# Binder mutations at the surface of an HD domain-containing protein

The binder covered a largely helical surface of its target, an HD domain-containing protein, where aromatic and aliphatic side chains lie among polar residues and short loops. All structures and binding outcomes described here were computed, and none was measured.

Target sequence: MKQITDLFDRHGESRYGEHVNQREHMLQCAKLAEDAGDTPAMIAAALLHDVGQFLEGAGDAAEDHGYDAAHEKLGEVFLSQWFPEAVTAPIALHVAAKRYLCAVEPGYLEGLSGASALSLNLQGGPFDEAECTAFEAHPFFKEALRLRRYDDLGKQPGVITPDVSHYIDIIQAAMK

Starting minibinder, 64 residues: SRVVDRSIRLMRQLMEATRRGRSNEEFARIMEDLLESISAMSEEPLEAKEELSRRYKELAAEFQ

Structure prediction before any mutation:
């Protein structure tokens, strides 16, 4: 019973920590950016920010195998074929934005989903003072923070979103 | 796996269409199908996820 409960809690936490599937999460993030009146580049970044999870071959590796596949970097490399830095840089930085907010925003660390908290530990934990200073100096610092907020919020079961076809014209406007 | 094969085929189609110039309708169709196929990878066993990564890297090298 205890081992079964522990297994269910780990796998259940992965599912319940997100509470939405990957498609739902991507669309909720895009909707949040759109509703906020953000740019086409940021709406595209929100929609596409997790695509790299599936390209490294580890998938949900942080949740299942205890390591982080650096999906944000692989997503940046993949998407750079079609999208400019205005889309790809916030994506590359959205994990750094998590580490930054953990360091500078009281309560942020405690509010992370189980999946985000697990990956934070594998990614190096909250930023130190020098890392915060370097991150604040990045040209896409503010965009990375906005994307991180959409990522954190886009996990609401039952939220109605447009489908992918709604976002295709916005994505095309954001392309090179 | 069928999901891996479909995902790689769609990525190739997207890269080929990009090199030759693409209509908005062609891009939209391929990208929508690719996003759905990649999302389905979340349900695949680890071996399939690793196969996707290997085949994507080979594909990306072809288009360098």
């Amino acid at each position: 019973m205890k081992q079964i409960t522990d297994l269910f809690d780990r796998h259940g936490e992965s599912r319940y920590g997100e509470h939405v599937n990957q498609r739902e999460h991507m669309l909720q993030c895009a909707k949040l950016a759109e509703d906020a009146g953000d740019t086409p580049a940021m709406i595209a970044a929100a929609l596409l920010h997790d695509v790299g999870q599936f390209l490294e071959g580890a998938g949900d590796a942080a949740e299942d195998h205890g390591y982080d596949a650096a999906h944000e970097k692989l997503g940046e490399v993949f998407l750079s074929q079609w999208f400019p830095e205005a889309v790809t840089a916030p994506i590359a930085l959205h994990v750094a934005a998590k580490r930054y907010l953990c360091a500078v925003e009281p309560g942020y660390l405690e509010g992370l989903s189980g999946a985000s908290a697990l990956s934070l530990n594998l990614q190096g934990g909250p930023f130190d003072e020098a890392e915060c200073t370097a991150f604040e100096a990045h040209p896409f610092f503010k965009e990375a923070l906005r994307l991180r907020r959409y990522d954190d919020l886009g996990k609401q079961p039952g939220v109605i979103t447009p489908d992918v076809s709604h976002y295709i014209d916005i994505i095309q406007a954001a392309m090179k | 796996s069928r999901v891996v094969d479909r995902s790689i085929r769609l990525m190739r189609q997207l890269m080929e269409a990009t090199r030759r110039g693409r209509s908005n309708e062609e891009f939209a169709r391929i990208m929508e199908d690719l996003l759905e196929s990649i999302s389905a990878m979340s349900e695949e066993p680890l071996e399939a996820k690793e196969e996707l990564s290997r085949r994507y890297k080979e594909l990306a090298a072809e288009f360098q």

In the starting model, binder helix 1 lay against target L55, F78 and W82. Helix 2 ran across the site from target M175 to R23 and F54, and helix 3 met target F54, L55 and F78. Each step mutated the incumbent, meaning the best binder so far, and was compared with it.

## 1. Y56→F

Y56→F was predicted to weaken binding and was dropped. The tyrosine, on binder helix 3, had rested against target L55 and F78. Phenylalanine keeps the ring, so the hydroxyl may have mattered, but the variant could not be placed reliably enough to show how.

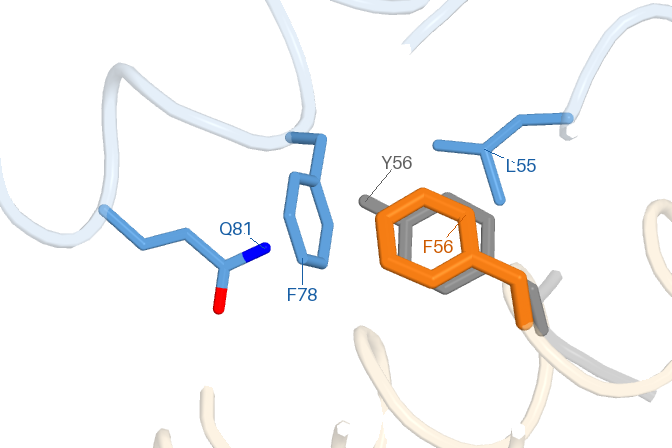
Y56→F near target L55, F78 and Q81, with the old side chain gray, the new one orange and target residues blue. Only one of the repeated predictions is pictured each time, with dashes for its possible hydrogen bonds; only those that persist from model to model count as bonds in the text.

## 2. S53→Q

With S53→Q, the design ranked about level with the incumbent, which stayed. The helix 3 serine had hydrogen-bonded to the backbone of target L55, whereas glutamine only grazed target L55, E56, A58 and L74. That bond therefore seemed dispensable.

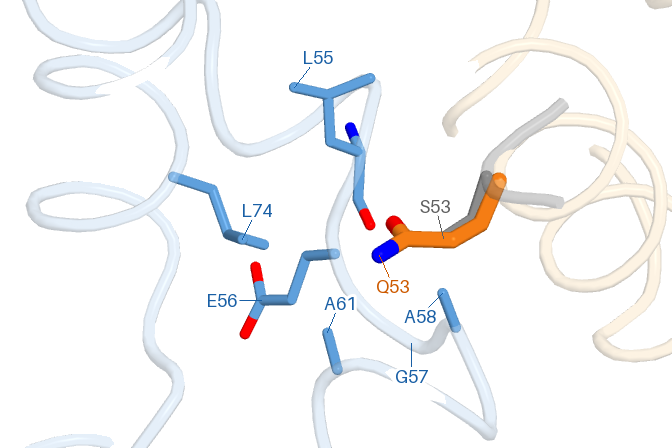
S53→Q beside target L55, E56, A58 and L74.

## 3. N24→E and S53→E

Together, N24→E and S53→E ranked lower and were discarded. Binder N24, on helix 2, had brushed target Q172, and S53 had bonded to the target backbone. The added negative charge may have been unfavorable, but with no dependable pose, neither mutation could be singled out.

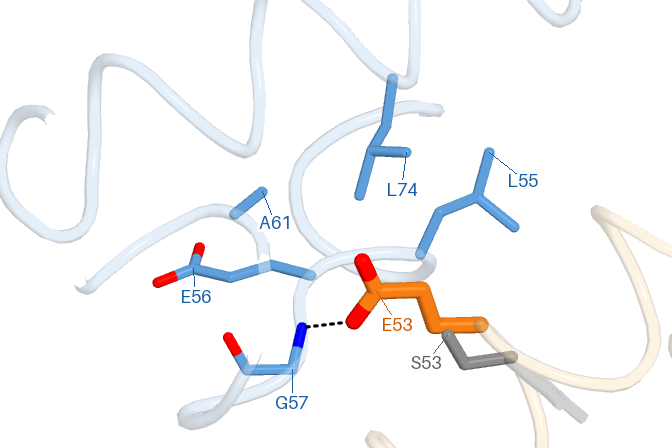
S53→E near target L55, E56 and G57.

## 4. E36→F and S42→T

The pair E36→F and S42→T was predicted to be strongly deleterious and was not kept. On helix 2, E36 had formed a salt bridge with target R23, while S42 had no consistent partner. Phenylalanine cannot form that bridge and adds bulk, although the variant's uncertain placement left the cause open.

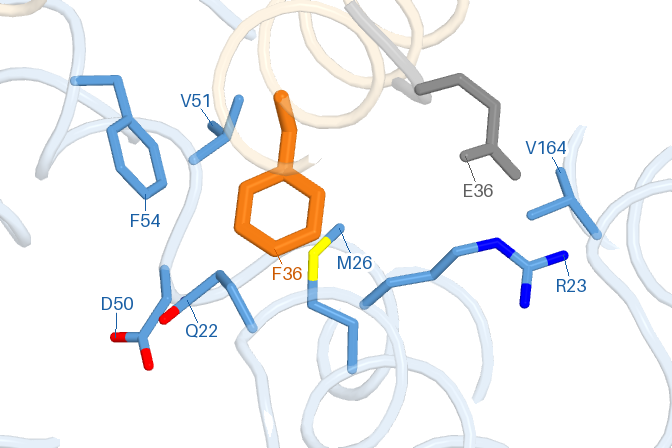
E36→F, laid onto the earlier design's pose, near target R23, M26 and V164.

## 5. E50→A and S53→R

E50→A with S53→R was predicted to be neutral, so the starting design remained the incumbent. On helix 3, A50 skimmed target G57, where glutamate had made no lasting contact, and R53 traded the backbone hydrogen bond for slight contact with target L55 and G57. New packing of binder M31 on target L48 and binder L35 on target M26 brought no net gain.

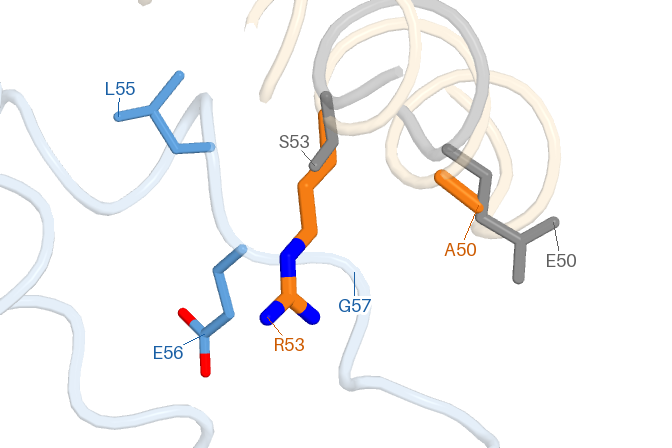
S53→R and E50→A beside target L55, E56 and G57.

## 6. M15→L, N24→F and E50→F

Combining M15→L, N24→F and E50→F lowered the ranking, and the incumbent stood. Binder M15 had only grazed target Q81 and W82, and binder N24 and E50 were similarly peripheral. The new hydrophobic groups may have found little to bury against, but no trustworthy pose was available to check this.

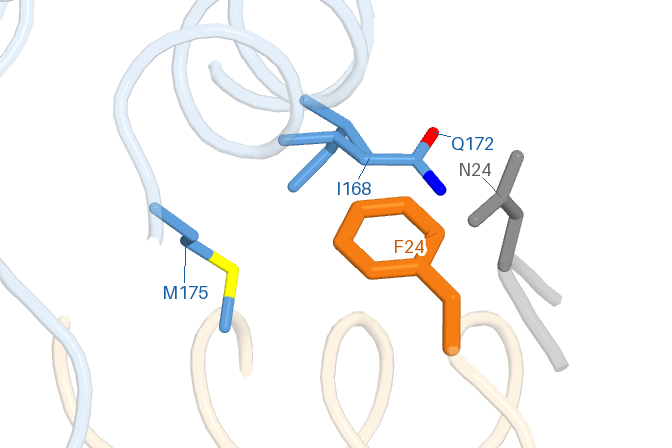
N24→F near target I168, Q172 and M175.

## 7. E32→V

E32→V was predicted to strengthen binding greatly, and the variant became the incumbent. The helix 2 glutamate had leaned on target V164, whereas valine fitted against V164, S165 and I168. Nearby, binder A28 and M31 gained contact with target I171, and binder L35 with target L47. Replacing a carboxylate, which is costly to bury, with a compact nonpolar group probably let the helix settle onto this hydrophobic patch.

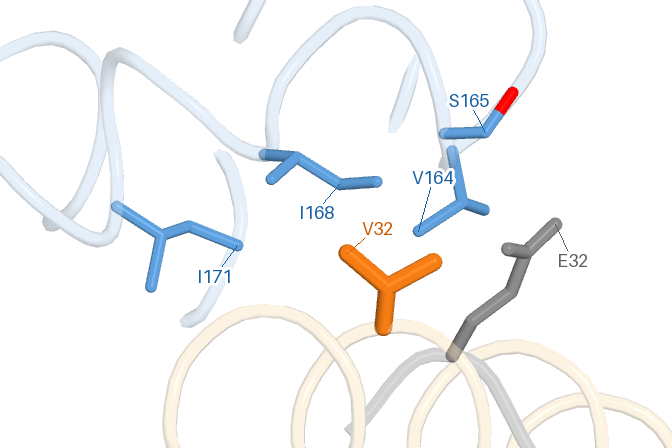
E32→V among target V164, S165, I168 and I171.

## 8. E36→T, I38→N and M41→I

The variant with E36→T, I38→N and M41→I ranked far lower and was set aside. Along helix 2, T36 lost the salt bridge to target R23 and scarcely reached V164. Binder N38 still met target F54, now with a polar amide, while I41 no longer held that ring. Binder M31, V32 and L34 also lost contacts. Poorer nonpolar cover for target F54 was one plausible cause.

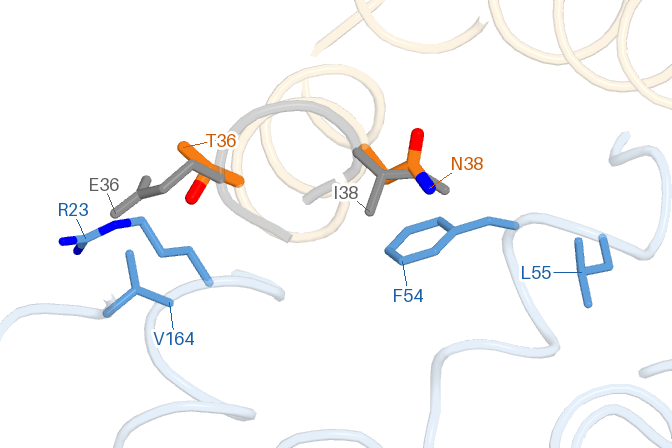
E36→T and I38→N with target R23, F54, L55 and V164.

## 9. M41→F

On its own, M41→F was predicted to weaken binding, so methionine stayed. Both side chains reached from helix 2 to target F54, and the contacts did not explain the difference.

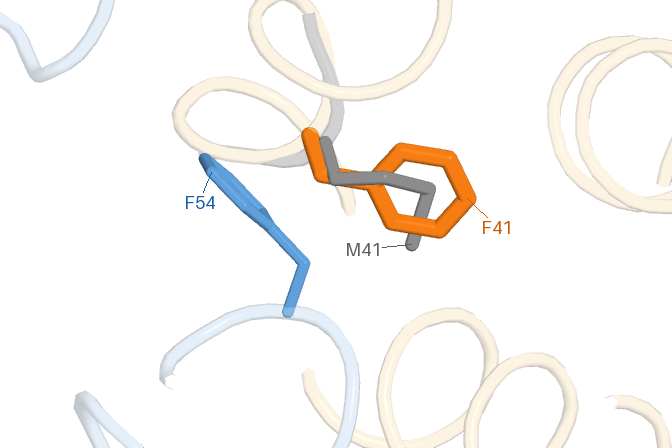
M41→F beside target F54.

## 10. N24→H, A28→M and V32→M

A large drop in rank followed N24→H, A28→M and V32→M, and none was retained. In the incumbent, binder N24 touched target M175 and hydrogen-bonded to the K176 backbone. Binder A28 sat against target I171 and Q172, next to the patch under V32. Longer side chains may have crowded this close approach, although the variant had no reliable pose.

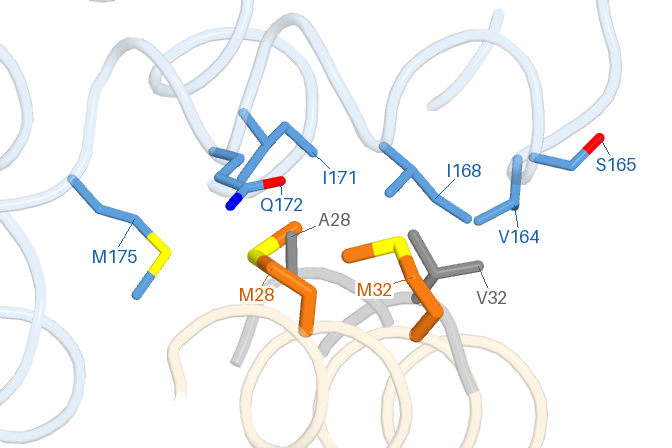
A28→M and V32→M facing target V164, I168, I171 and Q172.

## 11. M15→Y and S42→E

M15→Y and S42→E were jointly predicted to be beneficial, and both were carried forward. On helix 1, tyrosine turned methionine's glancing contact with target Q81 and W82 into packing and hydrogen-bonded to Q81. On helix 2, S42 had rested on target Q22; glutamate kept that contact, reached target N21 and bonded to the Q22 backbone. Binder M41 lost contact with target F54. Either new side chain may have helped by reaching polar groups at the rim.

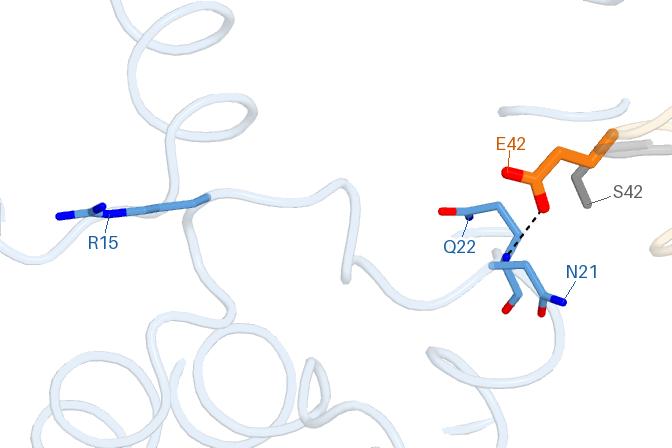
S42→E near target R15, N21 and Q22.

## 12. M11→L, E25→K and E36→R

The ranking hardly moved with M11→L, E25→K and E36→R, which were not adopted. Binder L11 covered target L55 and F78 as methionine had. Where E25 had brushed target Q172, lysine lay against I168 and Q172 and formed a salt bridge with target D169. At binder position 36, the salt bridge switched from target R23 to D163, which may explain why charge reversal was tolerated. Packing elsewhere showed both gains and losses.

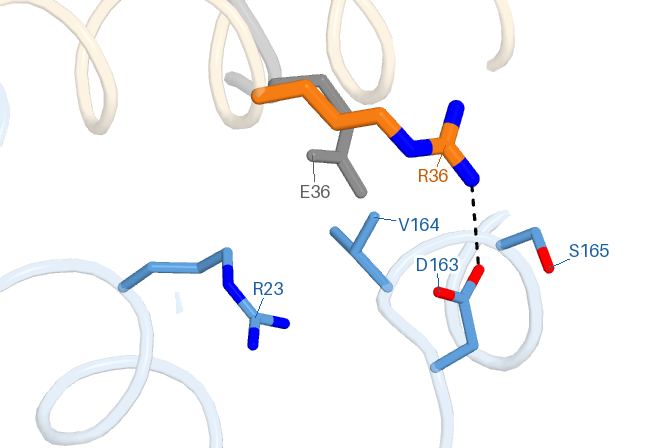
E36→R with target R23, D163 and V164.

## 13. L14→K

L14→K was predicted to weaken binding sharply and was rejected. The helix 1 leucine had lain against target W82, and the lysine variant could not be positioned with confidence. A charged group was probably a poor substitute for branched hydrocarbon against that indole ring.

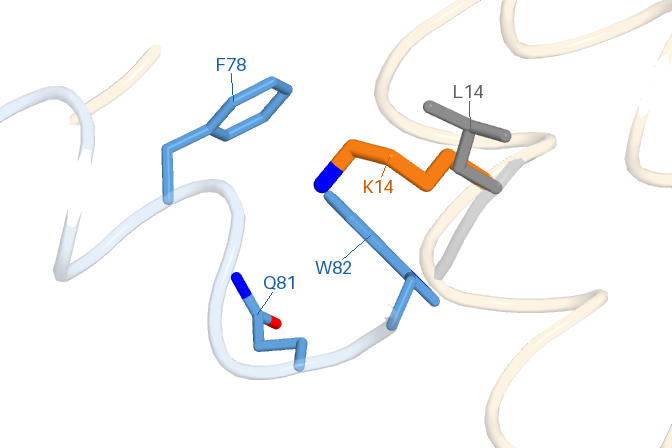
L14→K, laid onto the earlier design's pose, near target F78, Q81 and W82.

## 14. E50→M

Predicted binding was essentially unchanged by E50→M, and the incumbent remained. The helix 3 glutamate had by now come to rest on target A58, while methionine only skimmed G57. Binder T18 gained packing on target W82. Contact with the target loop at G57 and A58 apparently mattered little.

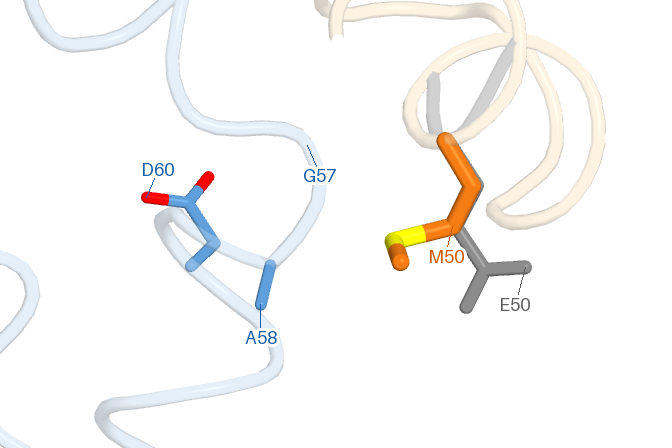
E50→M near target G57, A58 and D60.

## 15. E25→V

E25→V ranked alongside the incumbent and was not carried forward. On helix 2, valine packed against target Q172, which glutamate had only brushed. Closer contact with this polar side chain may have buried too little surface to matter.

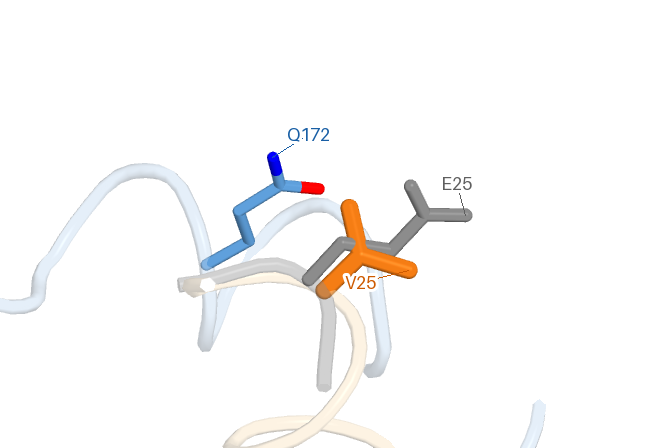
E25→V beside target Q172.

## 16. F27→K, I38→L and S39→M

With F27→K, I38→L and S39→M, the design ranked higher and replaced the incumbent. On helix 2, K27 kept contact with target M175 but gave up W82, and L38 stayed on target F54. Binder S39 had met only target R23, whereas methionine also reached M26, F54 and V164. Elsewhere, binder T18 and E25 gained contacts, while M11 and A28 lost some. Methionine's flexible, nonpolar reach was a plausible source of the gain, but it was not tested alone.

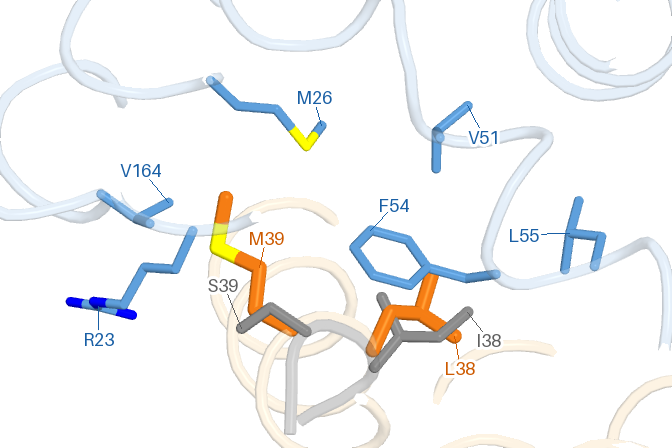
S39→M and I38→L among target R23, M26, F54 and V164.

## The final design and what the target favors

The design from step 16 was the best overall and ranked far higher than the start. It carried M15→Y, F27→K, E32→V, I38→L, S39→M and S42→E.

Final sequence: SRVVDRSIRLMRQLYEATRRGRSNEEKARIMVDLLESLMAMEEEPLEAKEELSRRYKELAAEFQ

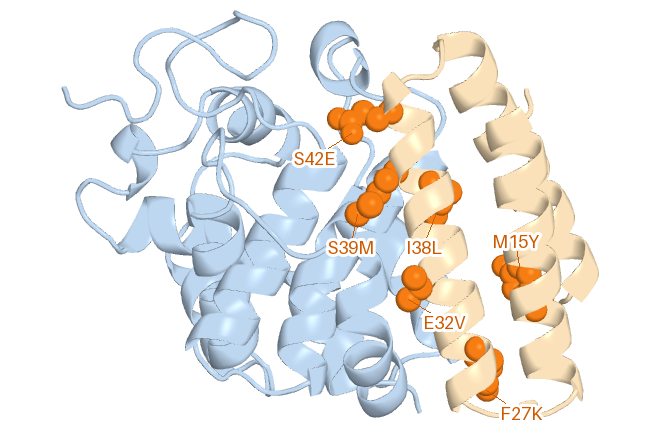
The final complex, with the target pale blue, the binder pale orange and side chains that differ from the start as orange spheres.

The predictions favored a nonpolar face on binder helix 2. The clearest evidence was for a compact valine at position 32, against target V164 and I168. Around it, binder A28 and M31 met target I171, binder L34 and L35 covered target F78 and L48, and binder L38 and M39 met target F54. On the flanking helices, single mutations supported leucine at 14 against target W82 and tyrosine at 56 against target L55 and F78. At the rim, the hydrogen-bonding binder residues Y15 and E42 were favored as a pair.

The predictions disfavored lysine at binder position 14 and phenylalanine at 41 or 56. Longer side chains at 28 and 32, a polar residue at 38 and uncharged replacements at 36 also looked unfavorable, though these were tried only in combinations. Binder positions 25, 50 and 53 tolerated some substitutions without any predicted gain.